# Mutating a minibinder against acylphosphatase

The target was acylphosphatase from a candidate division NC10 bacterium.

Target sequence: MGDPKSKPDDLVSLEVRVFGRVQGVGFRYFAHDAARRLRLVGYVANVPDGSVRAYAEGPREALMEFLRQMEHGPAGAHVREARSHWGPATGQYTYFGIERAGW

Starting binder sequence: SKEALELLKLFVENLKDQDDIREAKGILEAKRKENPGTPLGEAAEKVLKLADKAGSVEEFKEKMKEYLKEQRRRQ

In silico complex, binder last:
Amino acid sequence: MGDPKSKPDDLVSLEVRVFGRVQGVGFRYFAHDAARRLRLVGYVANVPDGSVRAYAEGPREALMEFLRQMEHGPAGAHVREARSHWGPATGQYTYFGIERAGW
Amino acid sequence: SKEALELLKLFVENLKDQDDIREAKGILEAKRKENPGTPLGEAAEKVLKLADKAGSVEEFKEKMKEYLKEQRRRQ
């Protein structure tokens, strides 16, 4: 049989926190749309400090593209800084949601 | 349009204050601009008019719910 290209469980997680003019400009809806196109699961929320936090699970390549899109944001946004943290996927999500608020 | 209906459901679920309305209007304006002459663009235009007529967040949400009900009845 042919060589495996990757392990069957190459799903990981990515947490992204974006800072700048990122709330009130459609960022959560932009993130939701990006995650759906990339077939990612997780959530996005406004954080009380004015940032937006997104958490996504999926293949590393899809998450790298998701991060790239979060670093740019929608047309009305200005992303001053993006922080990212990678980890193992929990497998606890079945869709990507918008949440009202969270840390 | 399926995309339009899904977007409006997200708005109804997440709108809480006037800042949220401003955000939603910005999204709808972009959809109208990007989709001229399509069902999505026409839906965006109609909902923008509902937002302009609404005097409160709750009134806007109710107008959106009525719009969603009417679109379902037409099916």
């Amino acid at each position: 049989m042919g060589d495996p290209k990757s392990k069957p469980d190459d799903l990981v997680s990515l947490e992204v926190r974006v800072f700048g003019r990122v709330q009130g400009v459609g960022f959560r809806y932009f993130a939701h749309d990006a995650a759906r196109r990339l077939r990612l699961v997780g959530y996005v929320a406004n954080v009380p400090d004015g940032s937006v936090r997104a958490y996504a699970e999926g293949p590393r390549e899809a998450l790298m593209e998701f991060l790239r899109q979060m670093e740019h944001g929608p047309a009305g946004a200005h992303v001053r800084e993006a922080r990212s943290h990678w980890g193992p996927a929990t497998g606890q999500y079945t869709y990507f949601g918008i949440e009202r608020a969270g840390w | 349009s399926k995309e339009a209906l899904e977007l409006l459901k997200l708005f109804v679920e997440n709108l809480k204050d006037q800042d949220d309305i401003r955000e939603a209007k910005g999204i709808l304006e972009a959809k109208r601009k990007e989709n001229p002459g399509t069902p999505l663009g026409e839906a965006a235009e109609k909902v923008l008019k509902l937002a302009d007529k609404a005097g409160s967040v709750e009134e806007f949400k109710e107008k959106m719910k009525e719009y969603l009900k009417e679109q379902r009845r037409r099916q």

All structures and binding effects described here were computed predictions, not laboratory measurements.

## 1. L10I/E23I

In the starting binder, which served as the first reference, L10 lay against target Y29, H32 and I98. Binder E23 touched target G24, V25, G26 and Y29, hydrogen-bonded to the G26 backbone and formed a salt bridge with R28. Predicted binding was much weaker, and the mutant had no reliable placement. Isoleucine could make neither polar bond of E23, a likely cause, although branching at position 10 may also have hurt.

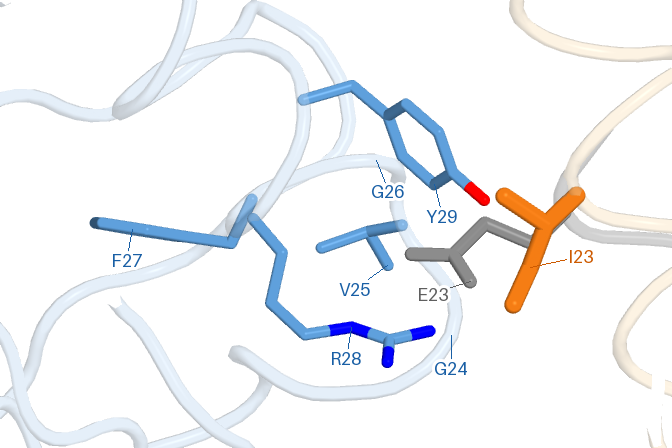
E23I overlaid on the reference pose near target G26, R28 and Y29, with the old side chain gray, the new one orange and target residues blue. Here and below, any dashes link polar atoms that lie close in one sampled model; the description keeps to bonds found in a majority of the models.

## 2. E6Q/L7Q/F11H/D20A

Binder E6 paired with target R36 and F11 rested on target Y29, while L7 and D20 only grazed target Y29 and R28, respectively. The mutant came out far behind in the prediction, with its docking uncertain. Removing two acids near arginines and making the surroundings of target Y29 more polar could both have contributed.

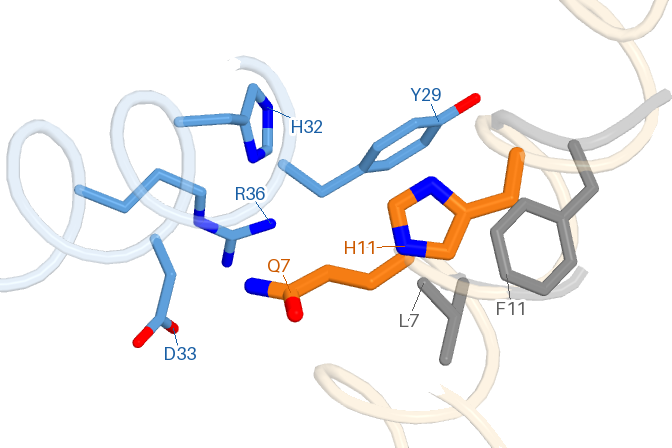
L7Q and F11H overlaid on the reference pose, with target Y29, H32, D33 and R36.

## 3. E6W/L7W/K16Q/E23Q

Binder E6 and E23 formed salt bridges with target R36 and R28, L7 brushed target Y29, and K16 lay against target R100. Together the mutations were predicted to be very harmful. No dependable interface emerged, perhaps because both charge pairs were removed and two bulky tryptophans needed room.

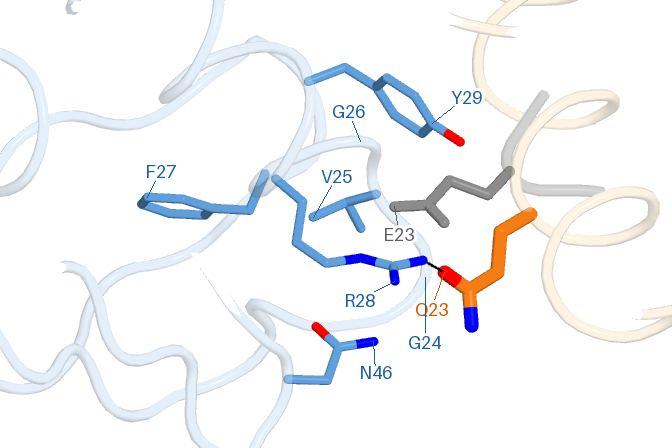
E23Q beside target G24 through Y29 and N46.

## 4. K16E

K16, in the loop between the binder's first two helices, touched target R100. Predicted binding was stronger, and this mutant became the reference. E16 kept the contact and added a salt bridge to R100. Replacing repulsion with attraction probably outweighed two losses elsewhere: the bridge from binder E6 to target R36 and the contact of binder E23 with target V25.

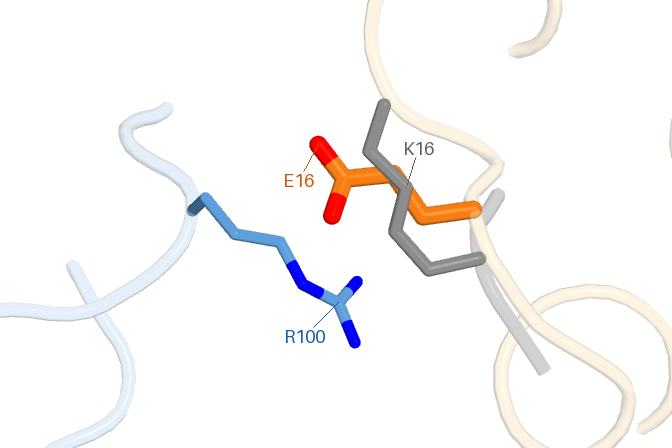
K16E beside target R100.

## 5. L10R/F11G/E16D/D20S

Binder L10 and F11 covered target Y29, with L10 also reaching H32. Binder E16 and D20 paired with target R100, and D20 with R28 too. The prediction put this mutant far behind and could not place it reliably. Likely liabilities included lost hydrophobic packing, a helix-weakening glycine and added positive charge facing an arginine-rich surface.

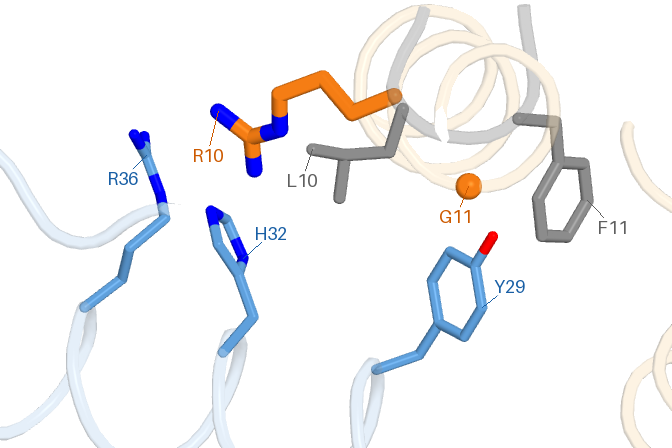
L10R and F11G overlaid on the reference pose, with target Y29, H32 and R36.

## 6. E23D

Binder E23 touched target G24, G26 and Y29 while bonding to the G26 backbone and R28. With aspartate, predicted binding was much weaker and the pose was uncertain. The charge was unchanged, so the loss of one methylene group suggested that reach mattered with these neighbouring residues.

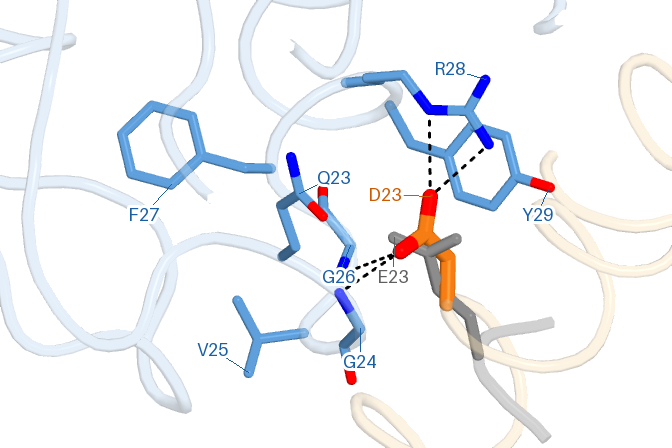
E23D beside target Q23 through Y29.

## 7. L10N/N14W/E23D/I27Q

Binder L10 contacted target Y29 and H32, N14 met target I98, E23 bonded to target G26 and R28, and I27 leaned on target G26 and Y29. The combination came out far behind in the prediction, without a trustworthy pose. Shortening the acid may have sufficed, and two polar amides probably gave target Y29 poorer cover.

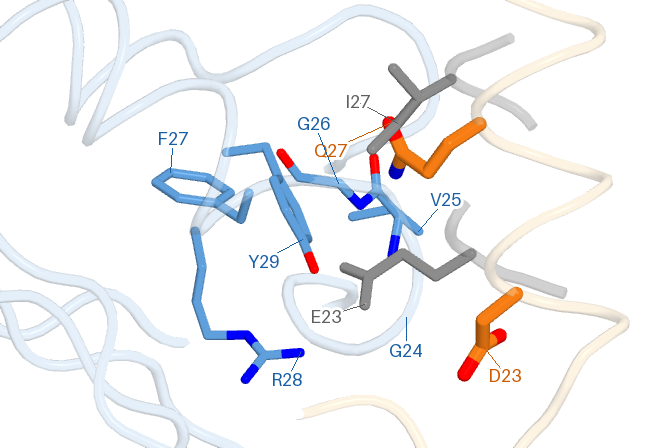
E23D and I27Q overlaid on the reference pose, with target G24 through Y29.

## 8. L10Q/D17A/D20E/I27R

Binder L10 and I27 flanked target Y29, D17 paired with target R100, and D20 bridged target R28 and R100. These mutations were predicted to be severely harmful. The new contacts could not be established, but losing two hydrophobic side chains and an acid while adding an arginine plausibly suited this basic surface poorly.

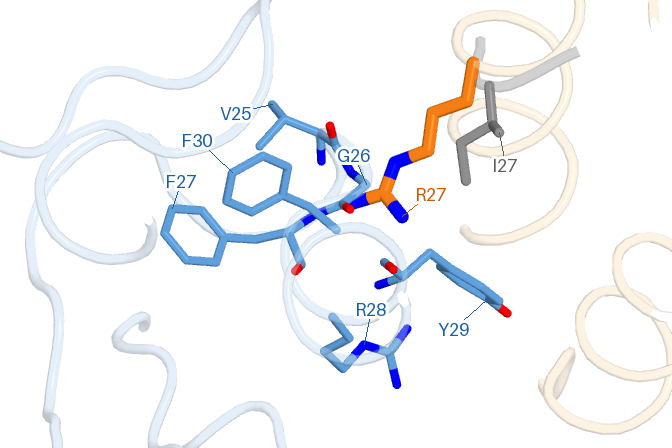
I27R overlaid on the reference pose, with target V25 through F30.

## 9. L7M/E16M/D20H/E23K

Binder L7 made slight contact with target Y29, while E16, D20 and E23 supplied salt bridges to target R100, R28 or both. Predicted binding was far weaker, with no settled arrangement. Three acids were gone, and the new lysine probably repelled target R28.

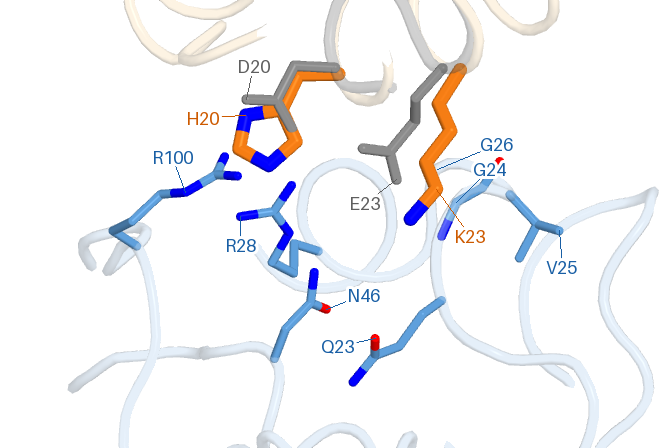
E23K and D20H overlaid on the reference pose, with target G26, R28 and R100.

## 10. F11M/E16Y

Binder F11 rested on target Y29, and E16 formed a salt bridge with target R100. This mutant came out ahead in the prediction and became the reference. M11 retained the Y29 contact, Y16 lay against R100 without a salt bridge, and binder E6 regained its bridge to target R36. Aromatic rings pack well against arginine, so position 16 may have needed a compatible partner rather than specifically an acid. Neither mutation was tested alone.

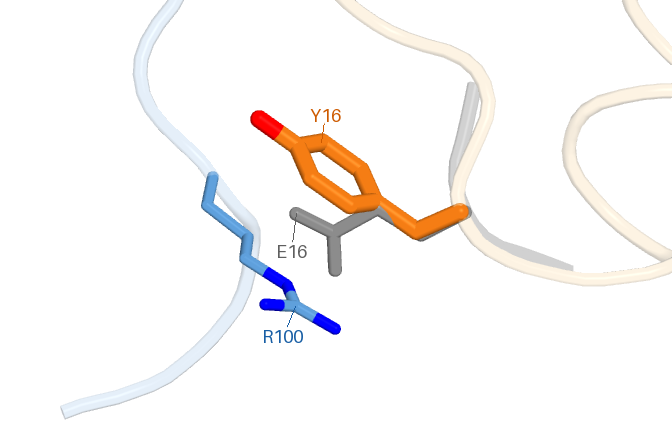
E16Y beside target R100.

## 11. E23D

In the new reference, binder E23 still touched target G24, G26 and Y29 and paired with R28. Predicted binding was weaker. D23 kept the salt bridge and the G26 and Y29 contacts, bonding to the G26 backbone through its own backbone too, but lost G24. The pose shifted, and binder D17 gained a bridge to target R100. The shorter acid apparently drew the binder into a less favourable position.

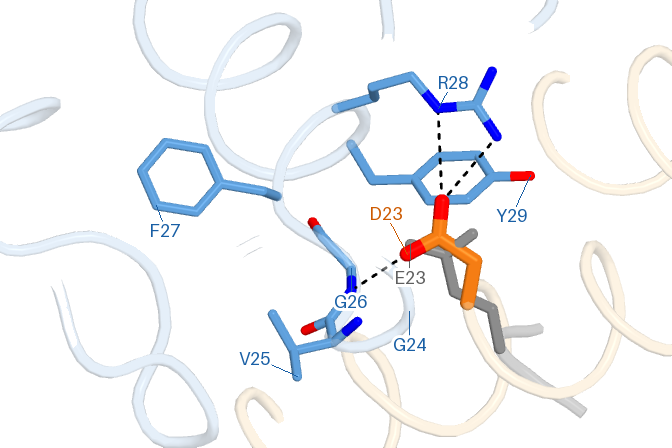
E23D beside target G24 through Y29.

## 12. M11Y/N14M/Y16E/E23M

Binder M11, N14 and Y16 touched target Y29, I98 and R100, respectively, and E23 bonded to target G26 and R28. The mutant fell far behind in the prediction, and its placement was unreliable. Methionine's inability to replace the acid's polar bonds was a plausible cause, though the other mutations could have contributed.

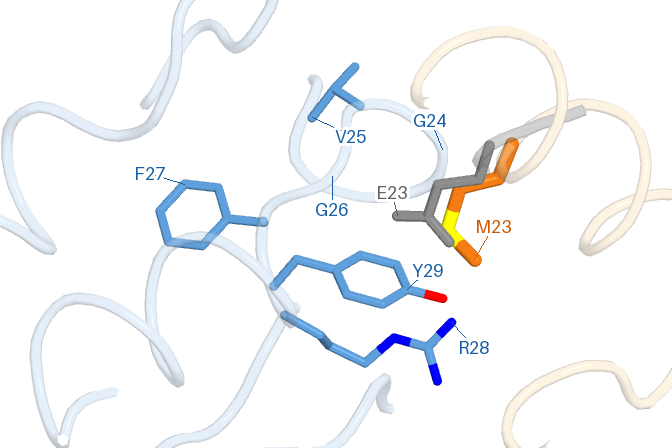
E23M beside target G24 through Y29.

## 13. E23D/A24M/G26A/I27H

Binder E23 bonded to target G26 and R28, and I27 touched target G26 and Y29. Binder A24 and G26 had no consistent contacts. The set was predicted to be helpful and became the reference.

D23 hydrogen-bonded to the backbones of both target V25 and G26 and kept the R28 bridge. Binder M24 and H27 met target Y29, A26 touched target V25, and K31 gained a bridge to target D33. Since E23D alone had twice been harmful, the new neighbours probably accommodated or compensated for the shorter acid.

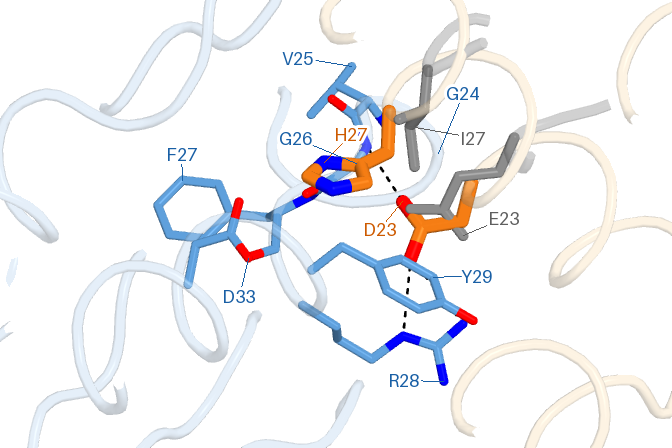
E23D and I27H with target G24 through Y29 and D33.

## 14. L5I/Q18E/M24Q/F60L

Of these binder residues, only M24 consistently touched the target, at Y29. Predicted binding was stronger, making this mutant the reference. Q24 stayed against target Y29 and added a hydrogen bond to it, while binder D23 lost its packing against target G26 but kept the backbone bond. The new hydrogen bond may explain the gain, although the other three mutations, still without steady contacts, could have acted indirectly.

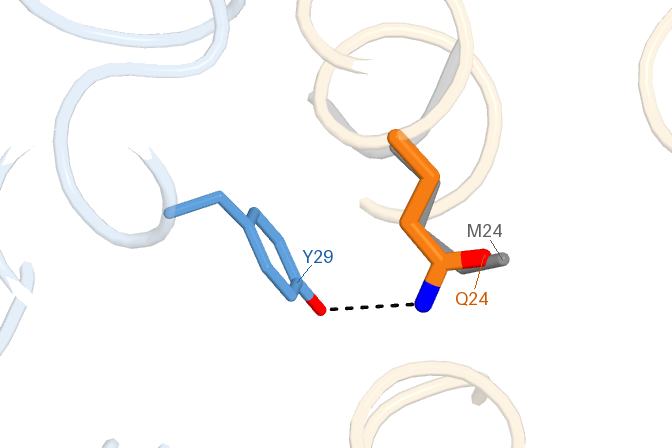
M24Q beside target Y29.

## 15. N14M

Binder N14 lay against target I98. The mutation was predicted to be harmless but brought no clear gain, so the reference was retained. M14 reached both I98 and R100 on the target, suggesting that extra contact here added little.

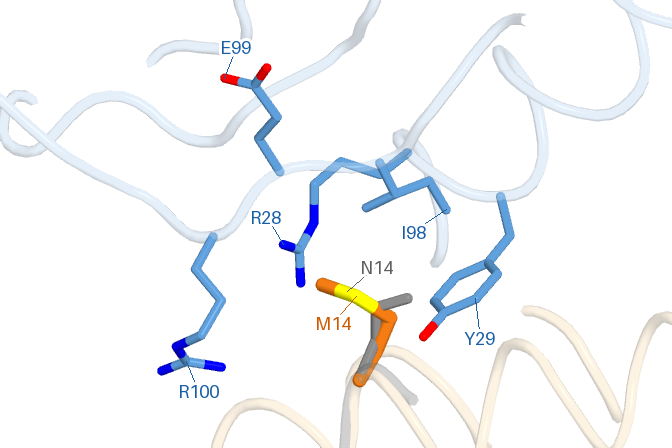
N14M with target R28, Y29 and I98 through R100.

## 16. L10Q/D23Q/Q24I/H27I

Binder L10, Q24 and H27 surrounded target Y29, while D23 held the target's V25 and G26 backbones and R28. Predicted binding was much weaker, and no convincing pose was found. Likely costs were the neutralised acid, a polar residue at position 10 and the loss of the Q24 hydrogen bond.

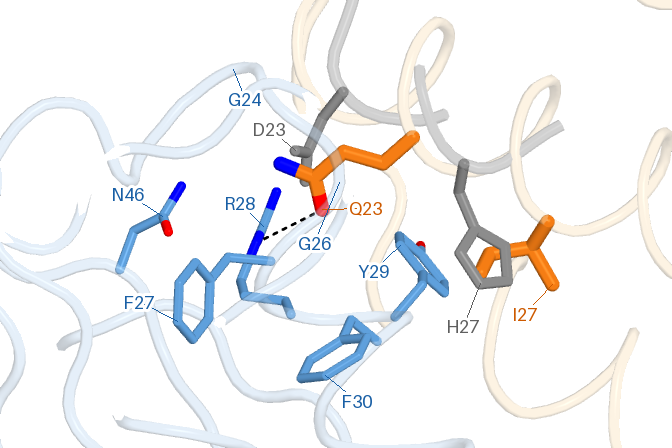
D23Q and H27I with target G24, G26, R28 and Y29.

## 17. L10D/M11Q/D23E/Q24F

Binder L10 contacted target Y29, H32 and I98, M11 and Q24 met target Y29, and D23 bonded to target V25, G26 and R28. The mutant came out far behind in the prediction.

In a shifted pose, binder D10 paired with target R36, Q11 hydrogen-bonded to target H32, D33 and the Y29 backbone, and E23 kept the bonds to target G26 and R28. F24 touched target Y29 without a hydrogen bond. The new polar bonds apparently could not offset the loss of L10's packing, the Q24 bond and the contacts with target V25.

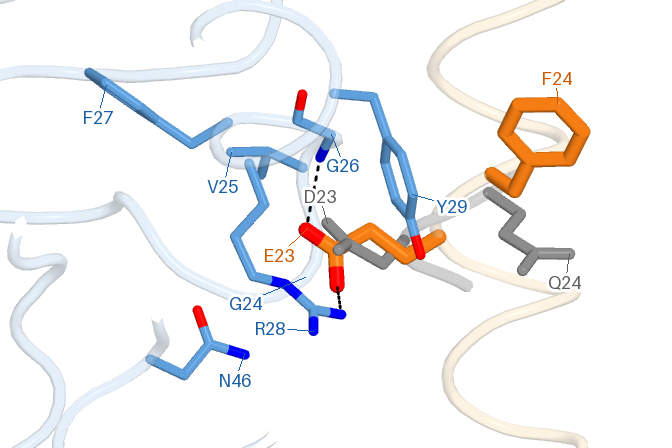
D23E and Q24F with target G24 through Y29 and N46.

## What the target wanted from a binder

Mutant 14 was the best design, with predicted binding far stronger than at the start. It carried L5I/F11M/K16Y/Q18E/E23D/A24Q/G26A/I27H/F60L.

Final binder sequence: SKEAIELLKLMVENLYDEDDIRDQKAHLEAKRKENPGTPLGEAAEKVLKLADKAGSVEELKEKMKEYLKEQRRRQ

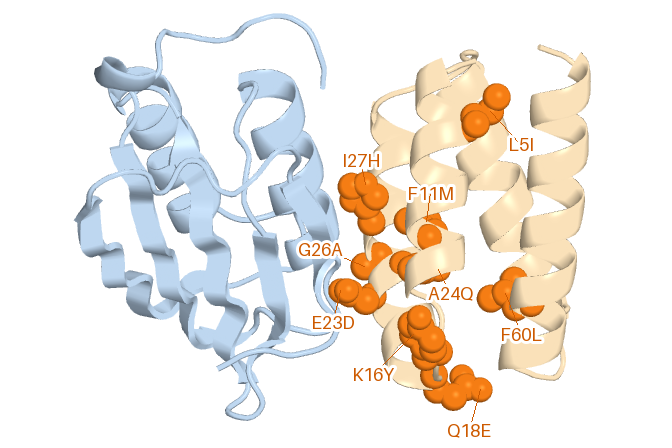
The final complex, with the target pale blue, the binder pale orange and side chains that differ from the start as orange spheres.

The predictions favoured an acid at binder position 23, bonded to target R28 and the loop backbone around G26. Glutamate suited the original neighbours, whereas aspartate came out ahead only alongside mutations at 24, 26 and 27. Around target Y29, they favoured hydrophobic L10 and M11 together with Q24 and H27, while the small binder A26 met target V25.

Binder D17 and D20 complemented target R100, with D20 also reaching R28, and glutamate or tyrosine at binder position 16 suited R100 better than lysine. Binder E6 and K31 paired with target R36 and D33. Position 14 accepted asparagine or methionine against target I98.

The predictions disfavoured mutants that removed the acid at 23, put polar residues at 10 or brought positive charge near the target's arginines. Most of that evidence came from combined mutations, so it supported the overall pattern more firmly than any single substitution.